The target was a polymerase nucleotidyl transferase domain-containing protein from Candidatus Bathyarchaeota archaeon.

Target sequence: MLRSDHRLGEGAAGEAWAEAVKAFLERLRERVHVESAVVHGSTSRGGGGYWSDVDLLVVSDDFTDIPLLERLRLLIELKTGKVEALGYTYEELKRMVEKGNPLALGALIDGLAVVESDRVKRLRMEAEKKYFRRGRAWFPRLPTI

Starting binder: MTDAERERRLIKEMLRVIRRQEKKLKEEQTSGGWSEEAFDKMRKQYEKLREELKKYASKDEEELFQ

Predicted complex (target, then binder):
């Protein structure tokens, strides 16, 4: 399910960025299986005017044998409009959440899922239980002594 | 566009993306919210990516990494 905050883009493609993401994912699916794709950053908060990059986090286990630099090369070669994508495997994303990685937390908790697998949905729910945002920063919910 | 020109543009764009991620990380770090370990690991990862990218750069492109 796309997330409930799609009121700004209701009807799927009311915005130029939504069309660019759709086109990017069509091209990307020719190369890798897209398990999840999440729009994050200013665009996910409803503020992404046409000047802003559209930050996209892609989850695919097809990245397993592809070094991070080569993933970046692939994703930039497919660049569509203002879409900037980074790609991770599920296990990498899971470990990023466990370590409190701000990219992972921002994407999963504040992001707009265009495509979301069941296991990525569960990971997002786990992240929401463990962390909260205050301003630009993320904090653990459990007290420290 | 020639193959050399395409490669140069690709390297510049890859470097721009890496630097943008580094900038976002700096902004979050100054917000005072995070374990130093998570920021350090991310910073080292981006640094490693820049060093790896530099290996693909021609002599003419090394100035981009200044």
């Amino acid at each position: 399910m796309l997330r409930s905050d799609h009121r700004l883009g209701e009807g799927a493609a009311g915005e130029a960025w939504a069309e660019a993401v759709k086109a990017f994912l069509e091209r990307l699916r020719e190369r890798v299986h897209v398990e999840s794709a999440v729009v994050h950053g200013s665009t996910s908060r409803g503020g992404g005017g046409y000047w802003s990059d559209v930050d996209l986090l892609v989850v695919s286990d097809d990245f397993t044998d592809i070094p991070l630099l080569e993933r970046l090369r692939l994703l930039i070669e497919l660049k569509t409009g203002k879409v900037e994508a980074l790609g991770y495997t599920y296990e990498e994303l899971k470990r990023m959440v466990e370590k409190g990685n701000p990219l992972a937390l921002g994407a999963l908790i504040d992001g707009l899922a265009v495509v979301e697998s069941d296991r990525v949905k569960r990971l997002r729910m786990e992240a929401e239980k463990k962390y909260f945002r205050r301003g630009r920063a993320w904090f653990p919910r459990l007290p420290t002594i | 566009m020639t193959d050399a020109e395409r490669e140069r543009r690709l390297i510049k764009e890859m470097l721009r993306v890496i630097r943008r991620q580094e900038k976002k990380l700096k902004e979050e770090q100054t917000s005072g919210g995070w374990s130093e370990e998570a920021f350090d690991k991310m910073r080292k990862q981006y640094e490693k990516l820049r060093e790896e990218l530099k290996k693909y750069a021609s002599k003419d492109e090394e100035e981009l990494f200044q």

All structures and binding outcomes here were computed, and none was tested experimentally.

## Round 1

E13K, M42L and Q45L changed binder residues that lay against the target's I76, N101/P102 and L68, respectively. Per the model, binding moved downward from the starting design, the first incumbent. K13 and L45 kept their partners, but L42 found no stable contact. Branched leucine may have lacked methionine's reach.

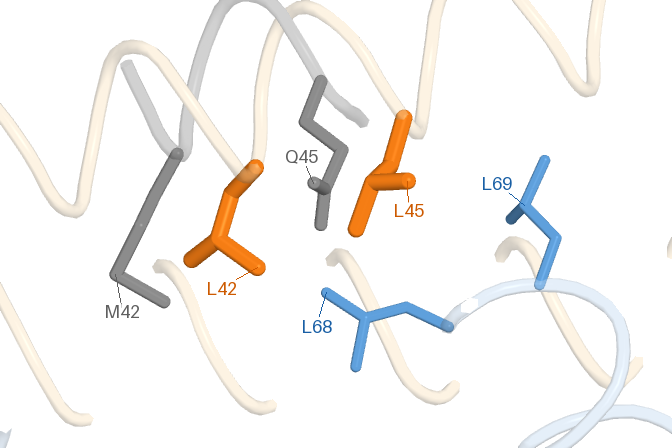
M42L and Q45L near target L68 and L69, with the old binder overlaid on the new pose, old side chains gray, new ones orange and target residues blue. The close-ups each come from a single predicted structure, whose polar contacts are dashed; the description keeps to bonds found in a majority of the models.

## Round 2

E13M and E28I replaced first-helix glutamates that touched target I76 and P102. With both in place, the binder was predicted to bind about as well, and the incumbent stayed. Both contacts persisted, and M13 also reached target K79, suggesting that neither site depended on a negative charge.

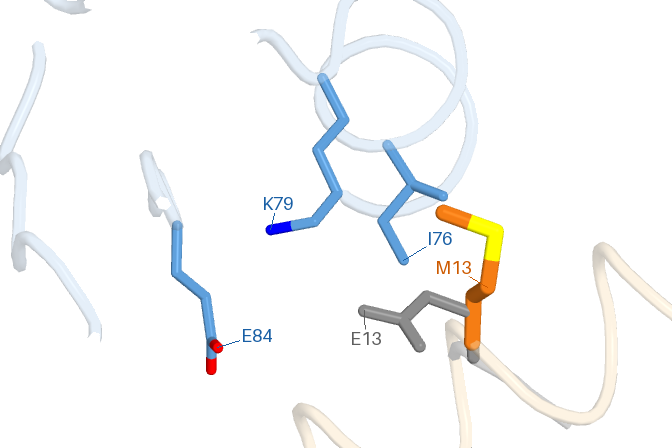
E13M with target I76, K79 and E84.

## Round 3

Q21F, S31Y and Q45M were combined. Q21 had rested on target L86, S31 had grazed R136 and A137, and Q45 had met L68. The variant was predicted to be less able to bind. F21 added target D55 and L103, Y31 formed a backbone hydrogen bond with W138, and M45 retained L68. However, the binder's M42 lost target P102 and its Y56 lost L69, so the larger side chains may have unsettled the second helix.

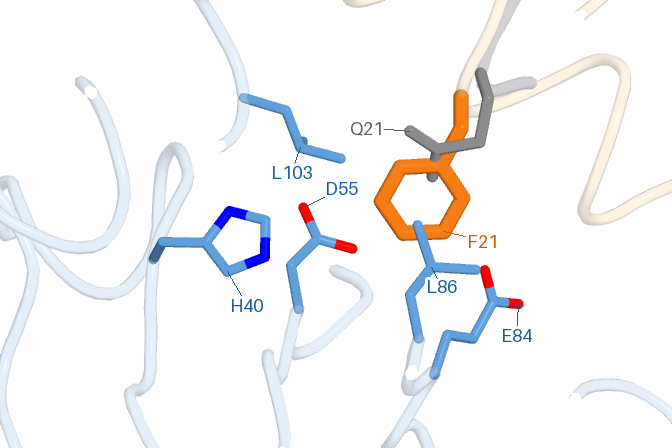
Q21F with target H40, D55, E84, L86 and L103.

## Round 4

L10N, K24R and G33V altered a leucine against target R73 and I76, a lysine paired with D55, and a loop glycine skimming W138 and F139. When they were introduced, predicted binding stayed about the same, and the incumbent was retained. R24 preserved the salt bridge, while V33 settled among target G100, Y131 and W138–P140. That gain may have been offset by N10 making little contact and M42 leaving target N101 and P102.

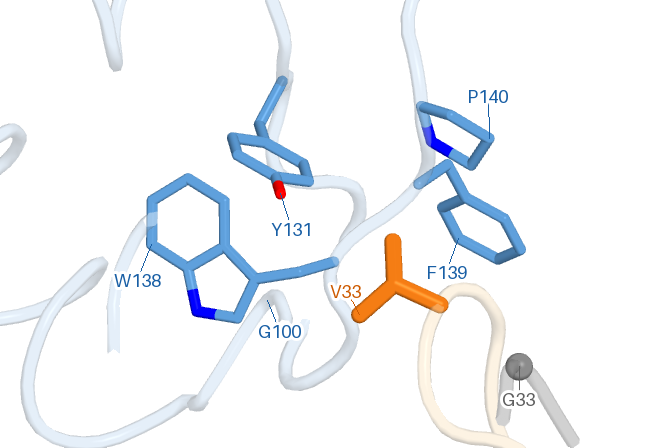
G33V with target G100, Y131 and W138–P140, the old binder overlaid on the new pose.

## Round 5

The mutations were L10M, M14L and L49K. L10 had touched target R73 and I76, M14 had spanned L69, L72, R73 and I76, and L49 had covered L68 and L69. Modelled binding fell sharply. M10 kept its partners, L14 lost target L69, and K49 put a charge against two leucines. Poorer coverage of this hydrophobic patch was a likely cause.

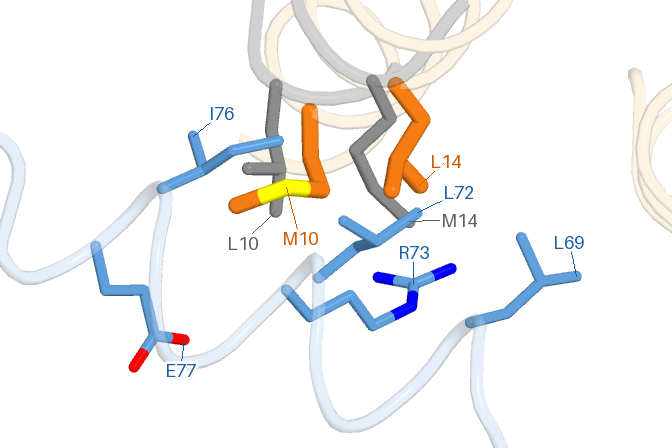
M14L and L10M with target L69, L72, R73, I76 and E77.

## Round 6

E13D shortened a side chain on target I76, and L49S replaced the leucine on target L68 and L69. This binder was expected to bind far worse than the incumbent. D13 still met I76, but S49 only brushed L69. Serine was probably too small and polar to shield the target's leucines.

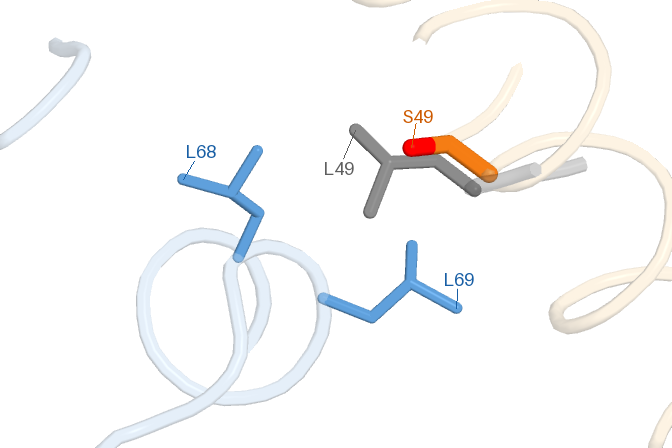
L49S with target L68 and L69.

## Round 7

R16K and G33I were tested together. R16 had formed a salt bridge with target E84, close to the like-charged K79, and G33 had lightly touched W138 and F139. The variant was expected to bind less well. I33 lay against target A137 and F139, but K16 held no lasting contact. Charge alone seemed insufficient at position 16, where arginine's longer reach may have mattered.

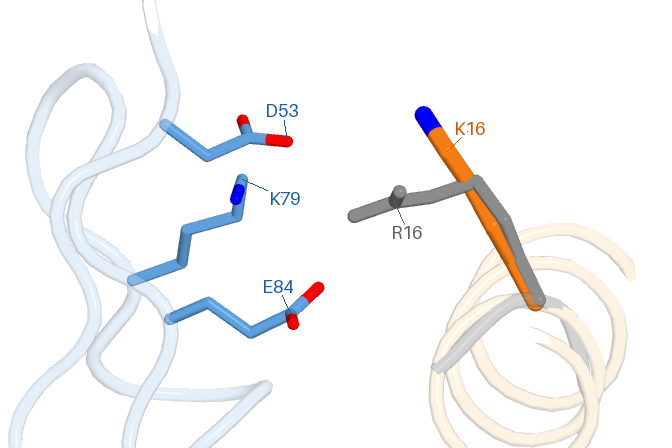
R16K with target D53, K79 and E84.

## Round 8

R16V, L49K and E52Y replaced the arginine paired with target E84, the leucine on L68 and L69, and a glutamate at the edge of L69. On their introduction, predicted binding weakened greatly. The binder could not be placed reliably, so its contacts offered no explanation. The result was nevertheless consistent with earlier losses involving positions 16 and 49.

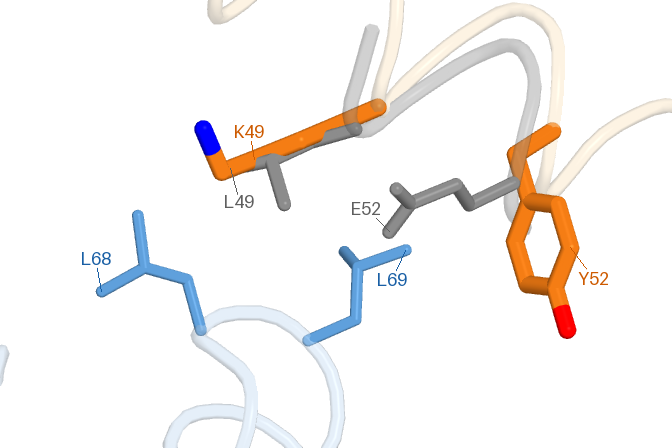
L49K and E52Y with target L68 and L69.

## Round 9

G33Y, W34P and S35H rewrote the loop between the binder's helices. G33 had skimmed target W138 and F139, W34 had lain against K99, G100, L105 and W138, and S35 had no regular partner. Per the model, binding moved upward, and this variant became the incumbent.

Y33 hydrogen-bonded to the backbone of target G100 and contacted A137 and W138, while P34 met F139 and H35 met P140. The binder's M42 also gained target L103. Contacts spread along a proline-stiffened loop may have outweighed the lost tryptophan, although no single mutation could be credited.

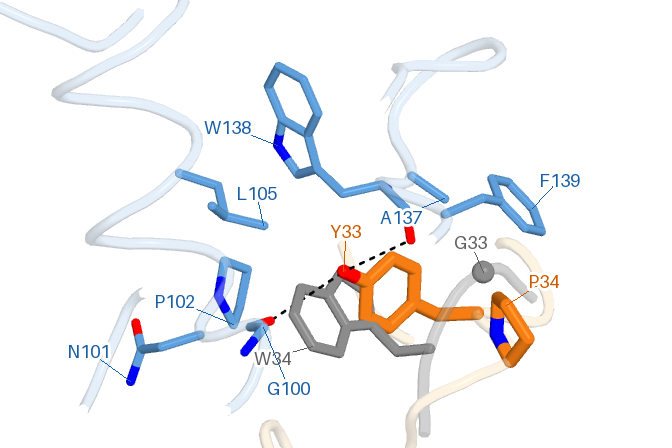
W34P and G33Y with target G100–P102, L105 and A137–F139.

## Round 10

E7I, L10H and Y46M came next. In the incumbent, E7 paired with target R73, L10 touched R73, I76 and E77, and Y46 grazed L103. With these mutations, computed binding was much weaker. No dependable binding arrangement emerged. Isoleucine could not have kept the R73 salt bridge, but the cause remained unresolved.

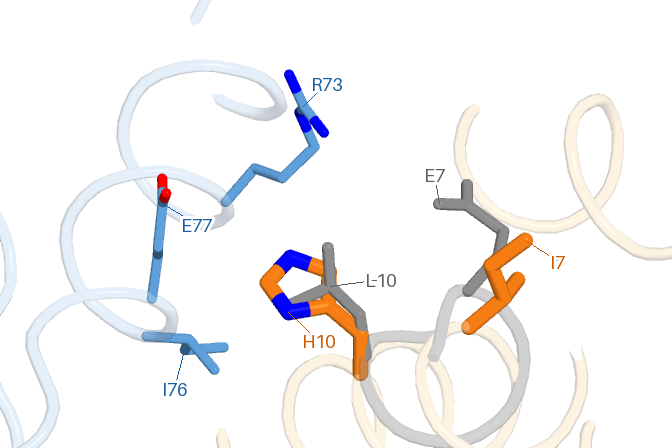
L10H and E7I with target R73, I76 and E77.

## Round 11

L10W, R20N and Y33W were combined. L10 had lain on target R73, I76 and E77, R20 had formed salt bridges with D53, D55 and E84, and Y33 had bonded to the G100 backbone. The variant was predicted to be far less able to bind. W10 retained only target R73, N20 offered a hydrogen bond to E84, and W33 lost the G100 bond. Neutral asparagine probably compensated the acidic cluster poorly, though all three sites had deteriorated.

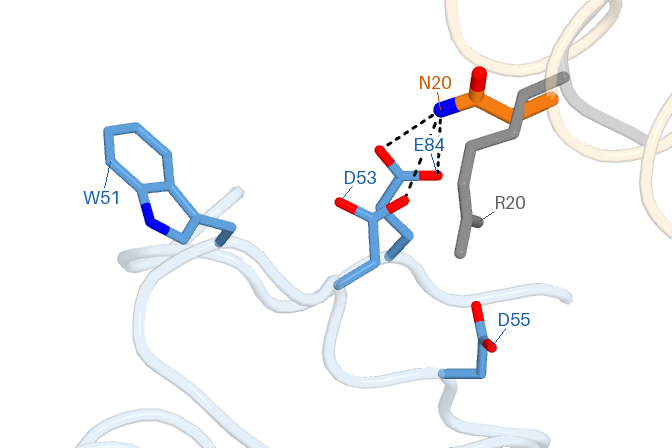
R20N with target W51, D53, D55 and E84.

## Round 12

R20L replaced the same arginine at the target's acidic cluster, and M42L changed the methionine on target N101, P102 and L103. Once both were introduced, predicted binding weakened. L20 scarcely reached D53 and E84, L42 kept only P102, and the binder's R16 lost its salt bridge to target D53. Lost charge pairing and reduced packing could both have contributed.

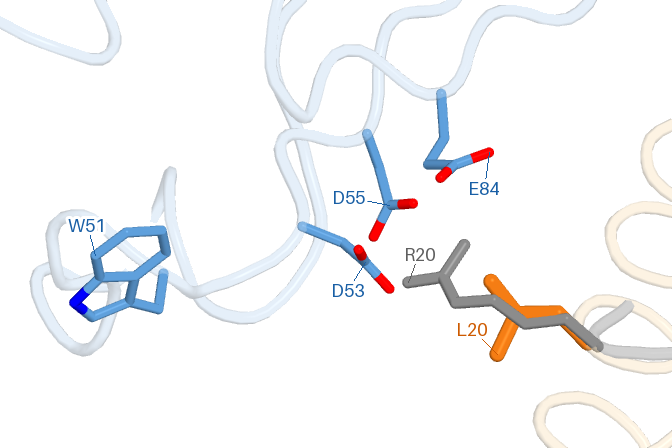
R20L with target W51, D53, D55 and E84.

## Round 13

R20H and E52M changed the partner of target D53, D55 and E84 and a glutamate bordering L69. Modelled binding dropped steeply relative to the incumbent. H20 made only glancing contact with target D55 and E84, as did M52 with R73. Histidine, shorter and mostly uncharged, apparently could not replace arginine.

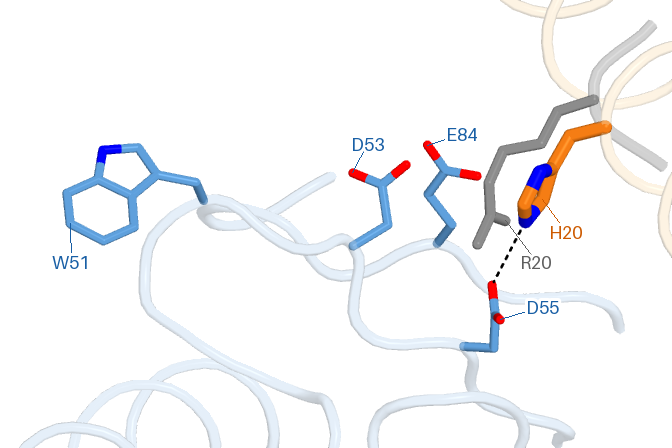
R20H with target W51, D53, D55 and E84.

## Round 14

E7K, Q45V and L53M affected residues that had paired with target R73, rested on L68 and brushed L69, respectively. The resulting binder was predicted to bind worse. K7 and M53 had no stable partners, and V45 merely grazed target L69. Charge reversal near R73 and the loss of L68 packing were both possible causes.

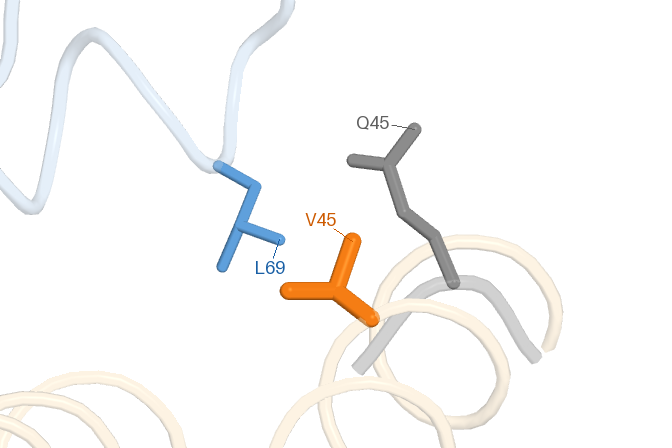
Q45V with target L69, the old binder overlaid on the new pose.

## Round 15

E7Q and R16I neutralized residues that had formed salt bridges, E7 with target R73 and R16 with D53 and E84. The variant was expected to be a weaker binder. Neither new side chain engaged the target consistently. New packing by the binder's P34 and E52 apparently did not make up for the lost ion pairs.

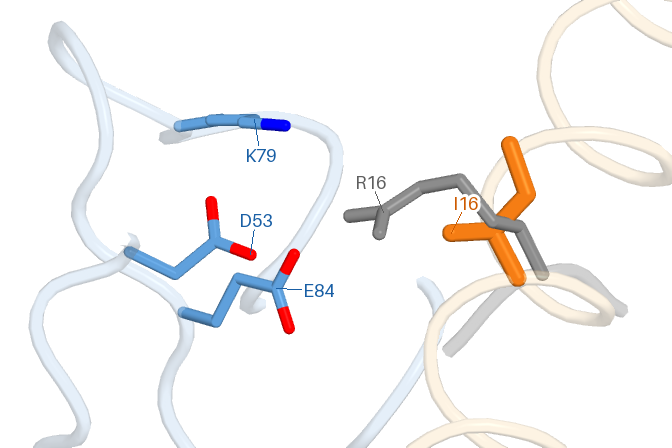
R16I with target D53, K79 and E84.

## Round 16

Y33W replaced the tyrosine on target G100, A137 and W138, and L53M changed a leucine at the margin of L69. With their introduction, predicted binding weakened substantially. M53 settled against target L69, but W33 made no persistent contact. As in round 11, tryptophan lost the G100 hydrogen bond, and its bulk may have fitted the loop poorly.

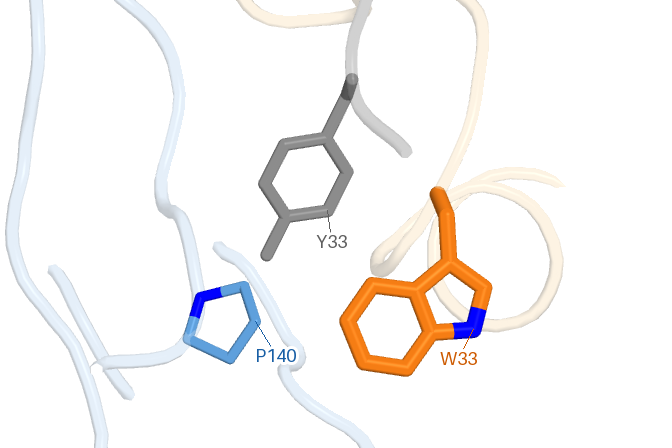
Y33W with target P140, the old binder overlaid on the new pose.

## Round 17

Y33G and H35S removed loop side chains that had contacted target G100, A137, W138 and P140, while K41E changed a residue without a regular partner. Per the model, binding moved neither up nor down appreciably, and the incumbent stayed. G33 and S35 only skimmed the target, but E41 formed a salt bridge with its K99. This may have balanced the loop's losses, or the tyrosine and histidine may have contributed less than their contacts implied.

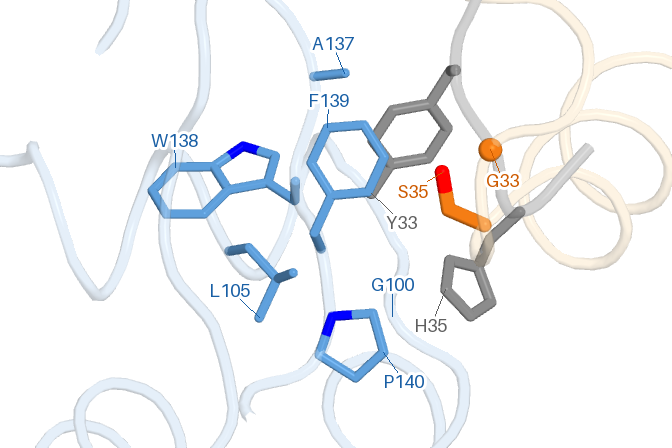
Y33G and H35S with target G100, L105 and A137–P140.

## Round 18

L10I changed the leucine on target R73, I76 and E77, and E28L replaced a glutamate that grazed P102 and R136. With both in place, the binder was predicted to bind better and became the incumbent.

I10 touched only target R73, whereas L28 packed against P102 and R136. The binder's H35 gained a hydrogen bond to the target's W138 backbone and A38 reached K99, although V17, F39 and M42 lost some packing. Leucine may have suited the nonpolar proline ring, but its effect was not isolated, and E28I had brought no gain alongside E13M in round 2.

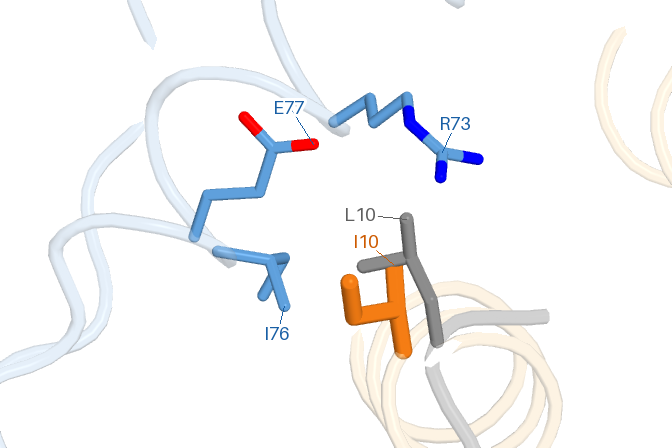
L10I with target R73, I76 and E77.

## Round 19

M14F, L28E and S31D were combined. M14 had spanned target L69, L72, R73 and I76, L28 had covered P102 and R136, and S31 had been unengaged. The variant was predicted to be much less able to bind. F14 kept the same partners, but the binder's neighboring I10 and I18 lost target R73 and L72. E28 made only faint contact and D31 no steady one. The rigid ring may have crowded the first helix, adding to the loss of L28 packing.

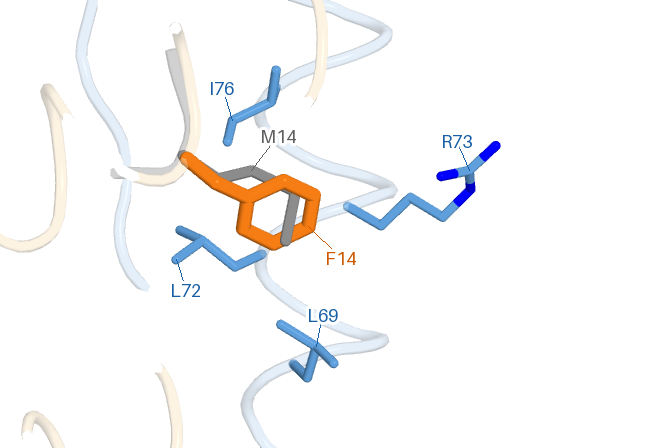
M14F with target L69, L72, R73 and I76.

## Final design and target preferences

The best design came from round 18 and carried L10I, E28L, G33Y, W34P and S35H. It had a confidently modelled interface and was predicted to bind better than the starting design.

Final binder: MTDAERERRIIKEMLRVIRRQEKKLKELQTSGYPHEEAFDKMRKQYEKLREELKKYASKDEEELFQ

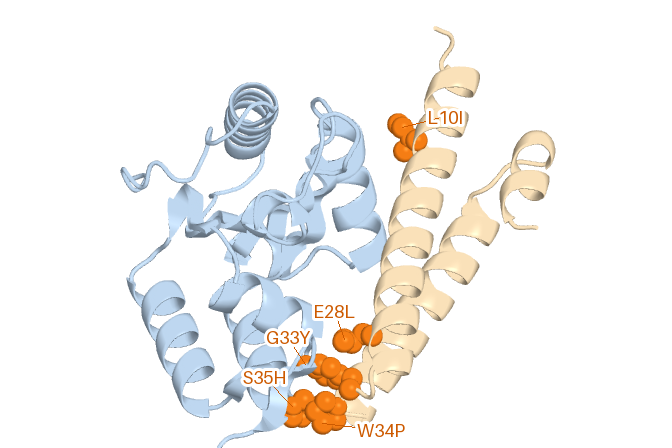
The final complex, with the target pale blue, the binder pale orange and side chains that differ from the start as orange spheres.

Because mutations were always combined, preferences at individual positions remained inferences. The predictions favored nonpolar coverage of the target's L68, L69, L72 and I76, chiefly by the binder's flexible M14 and its L49, supported by V17 and I18. They also favored complementary charge: binder R16 and R20 at target D53, D55 and E84, lysine or arginine at position 24 beside D55, and E7 opposite R73. Around target G100–P102 and R136–P140, they favored binder L28, M42 and the Y33–P34–H35 loop, although smaller loop residues were tolerated alongside E41.

The predictions argued against polar or charged residues at binder position 49, leucine or phenylalanine at 14, tryptophan at 33 and leucine at 42. Every variant that replaced E7, R16, R20 or Q45 was also predicted to bind worse.